The target was a DUF3077 domain-containing protein from Pseudomonas, or possibly one domain of it.

Target sequence: MPLAPLDEQLRTTLHDASLNNQVACITLVSAAQKIDDEELCEALFRTVAILRSDAERLAALAREASRGRIRRKP

Starting antibody Fv, numbered sequentially along each chain: VH: QVQLKESGPDLVQPSQTLSLTCTVSGFSVSDHDMHWVRQPPGKGLEWVGTLRITGTAYYNSALKSRLSISRDTSKNQVFLKLSSLETEDTAMYYCTRFRIPSFFNYEEGYWGQGTSVTVSS VL: DIQMTQTTSSLSASLGDRVTFSCRASQDIYDRLNWYQQKPDGTVKLLIFYTKDLQSGVPSRFSGSGSGTDYSLTIANLEQEDFATYFCQQGRPSRSTFGSGTKLEIK

Predicted structure:
Amino acid sequence: MPLAPLDEQLRTTLHDASLNNQVACITLVSAAQKIDDEELCEALFRTVAILRSDAERLAALAREASRGRIRRKP
Amino acid sequence: QVQLKESGPDLVQPSQTLSLTCTVSGFSVSDHDMHWVRQPPGKGLEWVGTLRITGTAYYNSALKSRLSISRDTSKNQVFLKLSSLETEDTAMYYCTRFRIPSFFNYEEGYWGQGTSVTVSS
Amino acid sequence: DIQMTQTTSSLSASLGDRVTFSCRASQDIYDRLNWYQQKPDGTVKLLIFYTKDLQSGVPSRFSGSGSGTDYSLTIANLEQEDFATYFCQQGRPSRSTFGSGTKLEIK
């Protein structure tokens, strides 16, 4: 069964946010490779770890929404 | 195909300088951080140093005063020089490119087979 | 410098067993934890990167977990080729450090 429109919007919002975090991680890793500042590199990889964790949690929530376990009220 | 091949002398004397070469095919050494890692007999892996993509070298603090890492991008080679050798420098020496920590698989890691170096009088 | 501690130097196990390796960092490494296998001939192979992501070509019986300072590698259903030494590594771009290794021996 397809999701109701609001539930599908929830699913795609969570999914897209997860993907945006993944794309941000690629960019930050690339930047860290191109700079010689050890402290800044450490901060960039610390940020990558946070974004990666969020991306995993958002993807898990998107899967729960696709299974109908999370719903939006009209 | 990616290959990292370490070469250099297998027996050297104390106080001499160790010179190792890592010859790389399948990618450019100017496009990736390149690392030297060693393993003394019966012991764990020890990071020796890193040559960043920028050309800046970082060294293990215990070795820094005796250590130089450089590259020749036209020959696609990375070099390790370790001066004032001691018997404790006896180890298997590896040239490596570490995998980049990301969601994507576009920055693979690779290890050479290693070259054995013995420092003995 | 970040110290990586593997307090167990060796483990004994039989074919088909499940084993778990532990690794502790001296400070938070923000999931930048890799696991390597080293065979007796000295070859080193990446198994797990970024705490739990499986390297291409590595069987799914290998898994990783952890966060902060405490990390684990688990091998389910041990096979003959799994008897090797396992190292953890904190994966900062420079000054990356390794644990001392845990050797997995056949019982």

All structures and effects described here were predicted by a model, and real binding may differ.

## Round 1: VH I53L + I100P

With VH I53L + I100P present, the binder's predicted hold on the target stayed about the same. VH Ile53 in CDR-H2 and Ile100 in CDR-H3 had both rested against target Gln33, which their replacements only grazed. A few contacts elsewhere also faded, including that of VH Thr54 with target Lys34. The pair seemed tolerated, but the starting design remained the incumbent, the best design so far.

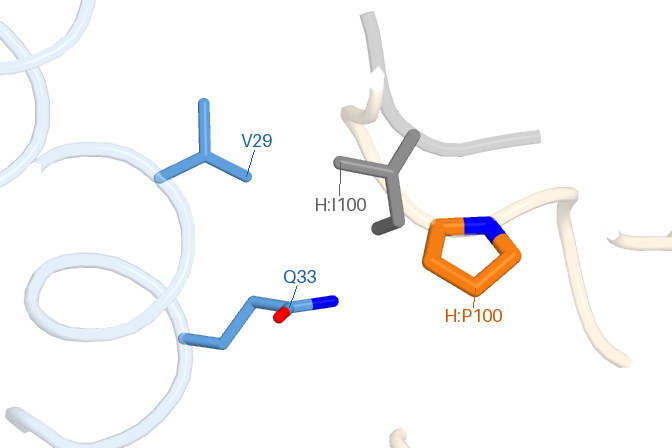
VH I100P near target Val29 and Gln33, with the old side chain gray, the new one orange and target residues blue. Throughout, dashed lines are the polar contacts of just the one model drawn; a bond that most other predictions lack is treated as absent in the text.

## Round 2: VH R52K + F98E

Taken as a pair, VH R52K + F98E appeared to favor binding in the prediction, and both were carried forward. VH Arg52 in CDR-H2 had hydrogen-bonded to the backbone of target Ala32, Gln33 and Ile35, where a helix runs into a loop. Lysine, also a positive donor suited to backbone carbonyls, kept the bonds to Gln33 and Ile35. VH Glu98 brushed Gln33, whereas Phe98 had made no steady contact.

The pose also shifted. In CDR-H3, the VH Arg99 backbone bonded to target Gln33, Pro101 reached target Val29 and Phe103 moved from target Arg52 to Val23, while VH Phe104 lost its contacts. This reseating may explain the gain, but neither mutation could be credited alone.

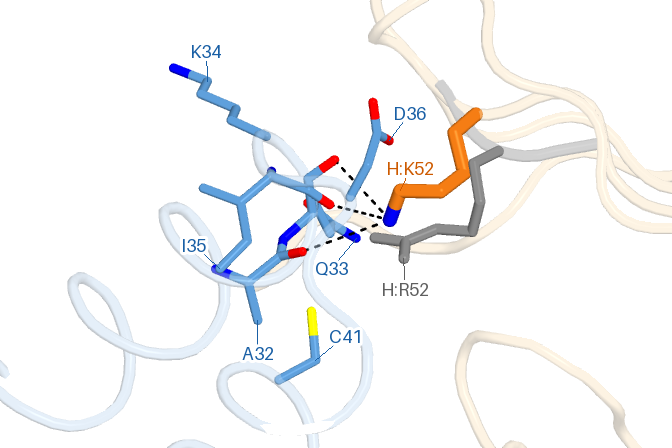
VH R52K beside target Ala32, Gln33, Ile35 and Asp36.

## Round 3: VL R32Y

For this binder, VL R32Y was predicted to hinder binding, and it was dropped. VL Arg32 in CDR-L1 had lain against target Phe45 and formed a salt bridge with Glu42. Tyrosine kept only the Phe45 contact. A stiff, neutral ring was probably a poor substitute for a flexible, positive side chain near an acidic residue.

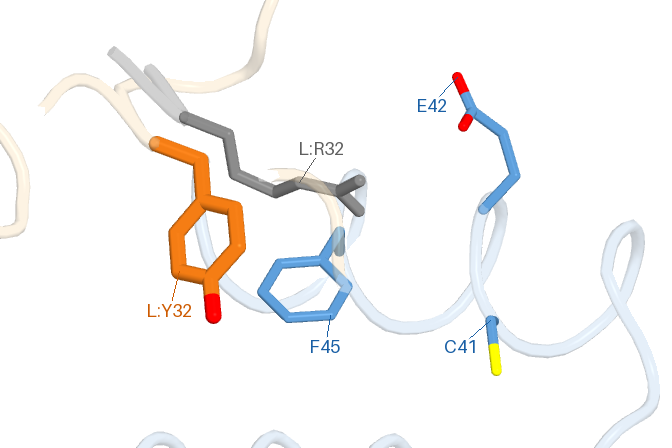
VL R32Y beside target Glu42 and Phe45.

## Round 4: VH I53P + VL Y50N

The VH I53P + VL Y50N variant showed greatly reduced predicted binding and was discarded. VH Ile53 had only skimmed target Gln33, while VL Tyr50 in CDR-L2 had touched target Val29, Phe45 and Arg52, also bonding to Arg52 through its backbone. The variant could not be placed reliably, so its contacts were unknown. Proline may have strained CDR-H2, or polar asparagine may have suited its site poorly.

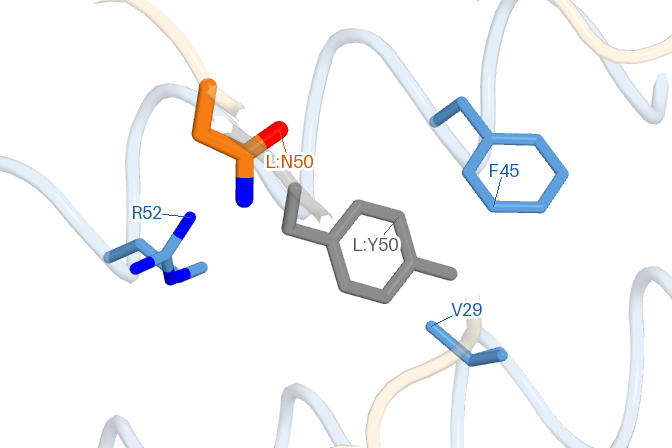
VL Y50N with target Val29, Phe45 and Arg52.

## Round 5: VH I53L + VL R92Y

Predicted affinity after VH I53L + VL R92Y stood above that of the incumbent, and both mutations were kept. VL Arg92 in CDR-L3 had by then made only glancing contact with target Glu42. Tyrosine lay across Glu42 and Phe45 and hydrogen-bonded to Arg46, using both its ring and its polar character. VH Leu53 settled against target Gln33 and Lys34, although VH Lys52 lost its bond to Gln33. Both new side chains fitted more closely, so either could have contributed.

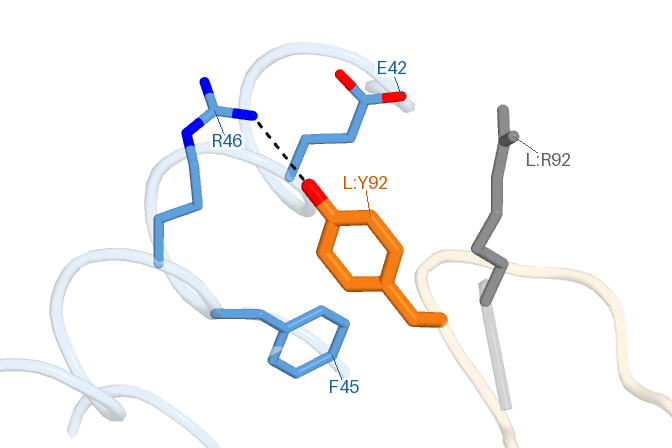
VL R92Y with target Glu42, Phe45 and Arg46.

## Round 6: VH L53D

The VH L53D variant was set against the incumbent, and its predicted binding was far inferior. Leucine had leaned on target Gln33 and Lys34, whose side chains offer nonpolar stems beneath polar tips. Aspartate might seem a natural partner for lysine, yet no dependable pose emerged. The site probably preferred a nonpolar surface to a short, charged group, and VH Leu53 stayed.

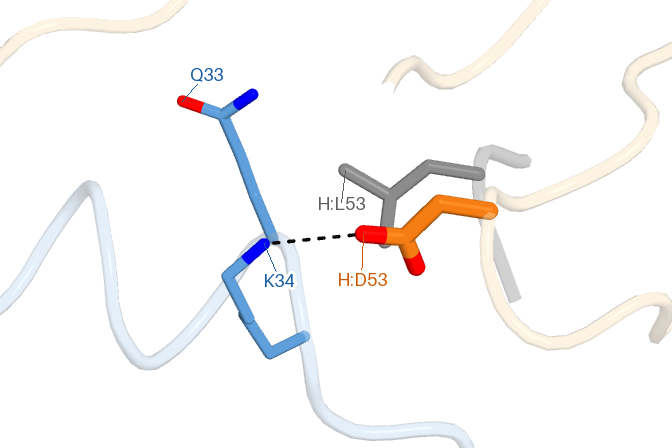
VH L53D beside target Gln33 and Lys34.

## Round 7: VH F103Y

With VH F103Y in place, the modelled grip on the target was essentially unchanged. VH Phe103 in CDR-H3 had covered target Val23 and Ile26. Tyrosine kept Val23, gave up Ile26 and gained a hydrogen bond to target Thr27. The exchange apparently balanced out, and the incumbent kept its phenylalanine.

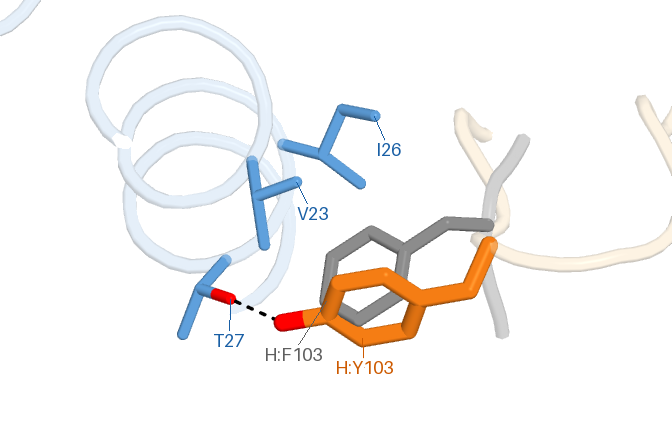
VH F103Y with target Val23, Ile26 and Thr27.

## Round 8: VH R99Y + VL Y30S

Taken together, VH R99Y + VL Y30S appeared to disfavor binding in the model, and neither was retained. VH Tyr99 preserved the bond to target Gln33, which came from the binder's backbone and needed no particular side chain. VL Tyr30 in CDR-L1 had spanned target Arg46 and Ala49, whereas the small serine touched Phe45 instead. Losing the ring's reach was a plausible cause, though it was not tested alone.

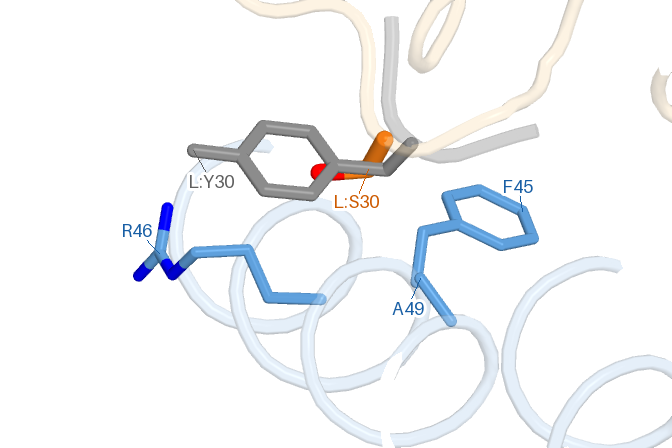
VL Y30S with target Phe45, Arg46 and Ala49.

## Round 9: VL P93S

For this binder, VL P93S was predicted to help binding, and it joined the incumbent. VL Pro93 in CDR-L3 had pressed against target Glu42 and Phe45, while serine scarcely reached Glu42, so the position's own contacts did not explain the gain. However, neighboring VL Tyr92 now lay against target Arg46, and VL Lys52 no longer sat close to the like-charged target Arg52. Removing proline's backbone constraint may have let the loop settle better.

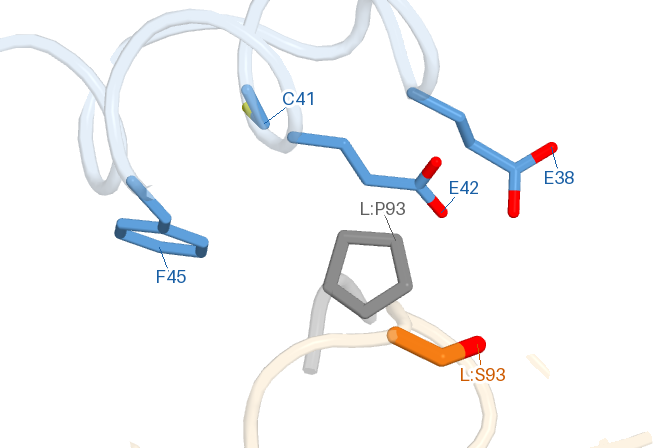
VL P93S with target Glu38, Glu42 and Phe45.

## Round 10: VL Y92E + R95Y

The VL Y92E + R95Y variant showed a steep fall in predicted binding and was set aside. VL Tyr92 had engaged target Glu42, Phe45 and Arg46, and VL Arg95 had formed a salt bridge with target Glu38. The model gave no trustworthy arrangement for the variant. Adding a negative charge and removing a positive one near these glutamates was probably unfavorable, as was losing the ring at VL 92.

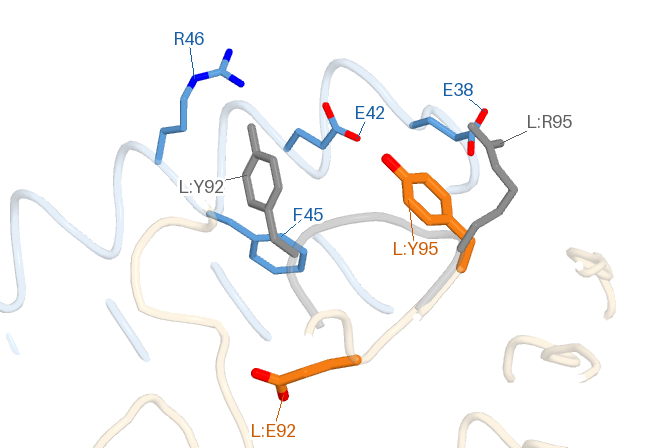
VL Y92E + R95Y laid onto the earlier design's pose, with target Glu38, Glu42, Phe45 and Arg46.

## Round 11: VH I100S + VL Y30L

Computed affinity after VH I100S + VL Y30L stood far below that of the incumbent, which was retained. VH Ser100 only grazed target Gln33, as isoleucine had. VL Leu30 kept target Arg46 but exchanged Ala49 for Phae45's neighborhood on the helix, touching Phe45 itself. Farther away, VH Lys52 lost its bonds to the backbone of target Ala32 and Ile35, and VH Tyr58 lost its bond to that of Asp36. This loosening of CDR-H2 may have mattered most, but it could not be traced to either mutation.

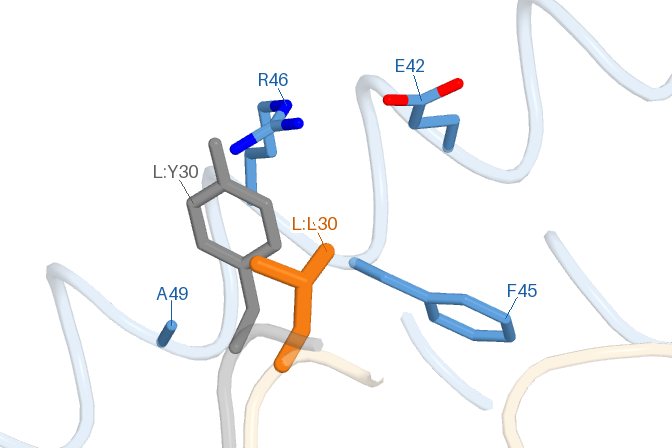
VL Y30L with target Phe45, Arg46 and Ala49.

## Round 12: VL R32Y + D53G

When VL R32Y + D53G was compared with the incumbent, its predicted binding was much weaker, and it was rejected. VL Arg32 had rested on target Phe45, and VL Asp53 in CDR-L2 had formed a salt bridge with target Arg52. The variant's placement was uncertain. R32Y had already cost something alone, and glycine, which cannot pair with a charge, may have deepened the loss.

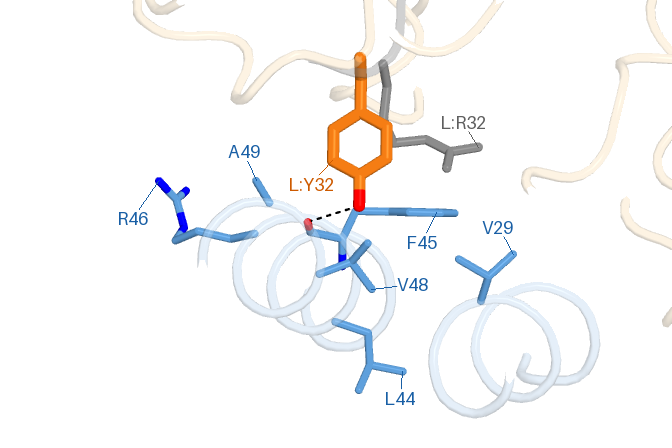
VL R32Y with target Val29, Phe45, Arg46 and Ala49.

## Round 13: VL Y50A

Once VL Y50A was present, the binder's predicted hold on the target tightened, and the mutation was adopted. VL Tyr50 had leaned against target Arg52, whereas alanine hydrogen-bonded to it through the binder's backbone. VH Lys52 also gained contact with target Gln33, and VH Pro101 with Ser30. Removing the bulky ring may have allowed a closer fit. Asparagine here had fared badly in round 4, but alongside another mutation, so no general rule about size followed.

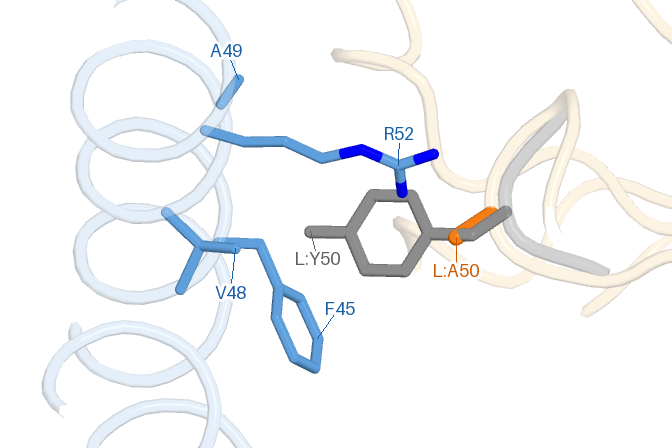
VL Y50A with target Phe45, Ala49 and Arg52.

## Round 14: VH I100Q + VL Y30N

Taken jointly, VH I100Q + VL Y30N appeared strongly to disfavor binding in the prediction, and both were dropped. VH Ile100 had just brushed target Gln33, and VL Tyr30 had covered target Arg46 and Ala49. No reliable complex was obtained. Every replacement of VL Tyr30 had now accompanied a decline, suggesting that the ring mattered, although each came with a CDR-H3 mutation.

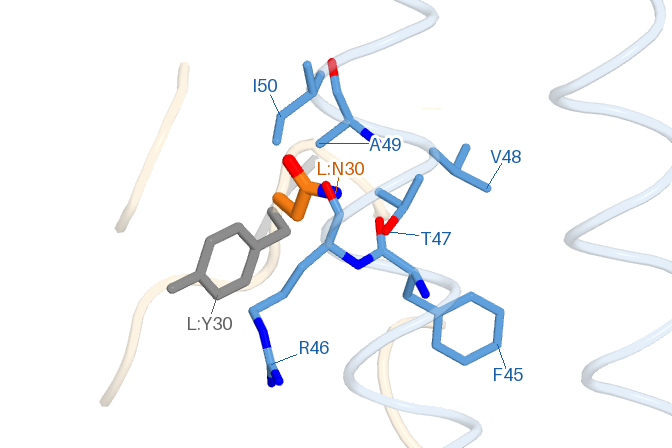
VL Y30N laid onto the earlier design's pose, with target Phe45, Arg46 and Ala49.

## Round 15: VL R32L

For this binder, VL R32L was predicted to hinder binding severely, so arginine stayed. Leucine touched target Phe45 just as arginine had, but VH contacts rearranged. VH Lys52 lost its side-by-side contact with target Gln33, the VH Arg99 backbone lost its bond there, and VH Pro101 moved from target Ile26 to Phe45. VL Arg32 no longer had a salt bridge to lose, so its length or charge may have helped position the whole interface.

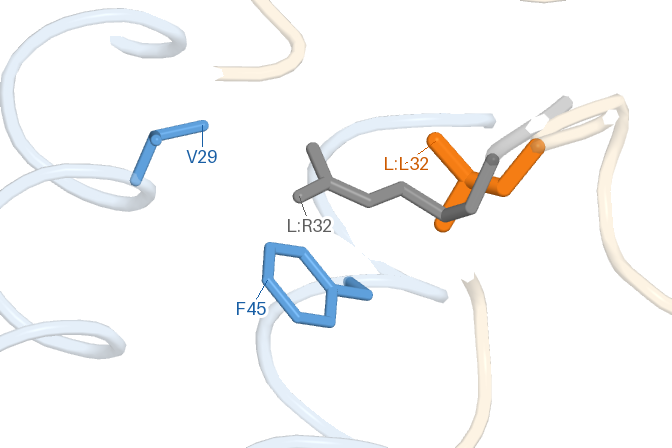
VL R32L with target Val29 and Phe45.

## Round 16: VH T56L + VL S93Y

The VH T56L + VL S93Y variant showed sharply reduced predicted binding and was not kept. VH Thr56 in CDR-H2 had touched and hydrogen-bonded to target Asp36, while VL Ser93 had only skimmed target Glu42. The variant's pose was too uncertain to read. Leucine lacks threonine's hydroxyl, and tyrosine may have crowded CDR-L3, so either could have been responsible.

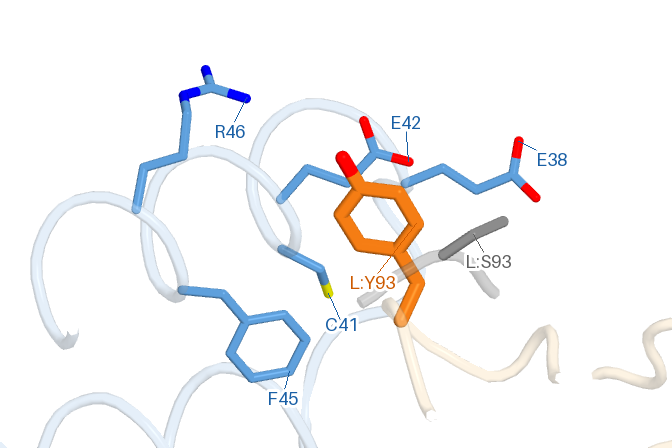
VL S93Y laid onto the earlier design's pose, with target Glu38, Glu42, Phe45 and Arg46.

## The overall best design

The round 13 design finished best, carrying VH R52K + I53L + F98E and VL Y50A + R92Y + P93S. Its predicted binding was far better than the start's, and its interface was modelled with confidence.

Final sequence: VH: QVQLKESGPDLVQPSQTLSLTCTVSGFSVSDHDMHWVRQPPGKGLEWVGTLKLTGTAYYNSALKSRLSISRDTSKNQVFLKLSSLETEDTAMYYCTRERIPSFFNYEEGYWGQGTSVTVSS VL: DIQMTQTTSSLSASLGDRVTFSCRASQDIYDRLNWYQQKPDGTVKLLIFATKDLQSGVPSRFSGSGSGTDYSLTIANLEQEDFATYFCQQGYSSRSTFGSGTKLEIK

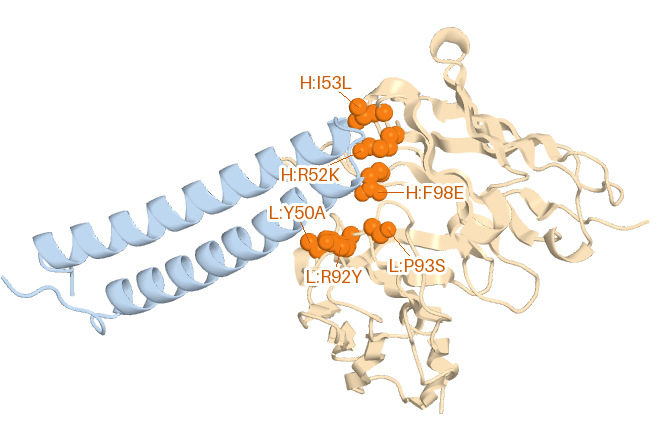
The whole final complex, with the target pale blue, the binder pale orange and side chains that differ from the start shown as orange spheres.

## What the predictions favored

Around target Ala32 to Asp36, the predictions favored a positive donor at VH 52 for the backbone, a nonpolar side chain at VH 53 against Gln33 and Lys34, and hydrogen-bonding residues at VH 54, 56 and 58 for Asp36. Target Val23, Ile26 and Val29 were covered by VH Pro101 and an aromatic ring at VH 103, where phenylalanine and tyrosine served about equally.

Along target Glu42 to Ala49, the preferred designs had tyrosines at VL 30 and 92 and arginine at VL 32. Alanine outperformed tyrosine at VL 50, and serine outperformed proline at VL 93. Opposite charges completed the interface, pairing VL Arg95 with target Glu38, VL Asp53 with target Arg52, and VL Lys52 with target Glu56.

The clearest things to avoid, each tested alone, were aspartate at VH 53 and tyrosine or leucine at VL 32. Evidence from paired mutations also argued, less firmly, against removing the VL 30 and 92 rings, the VH Thr56 hydroxyl, or the charges at VL 53 and 95.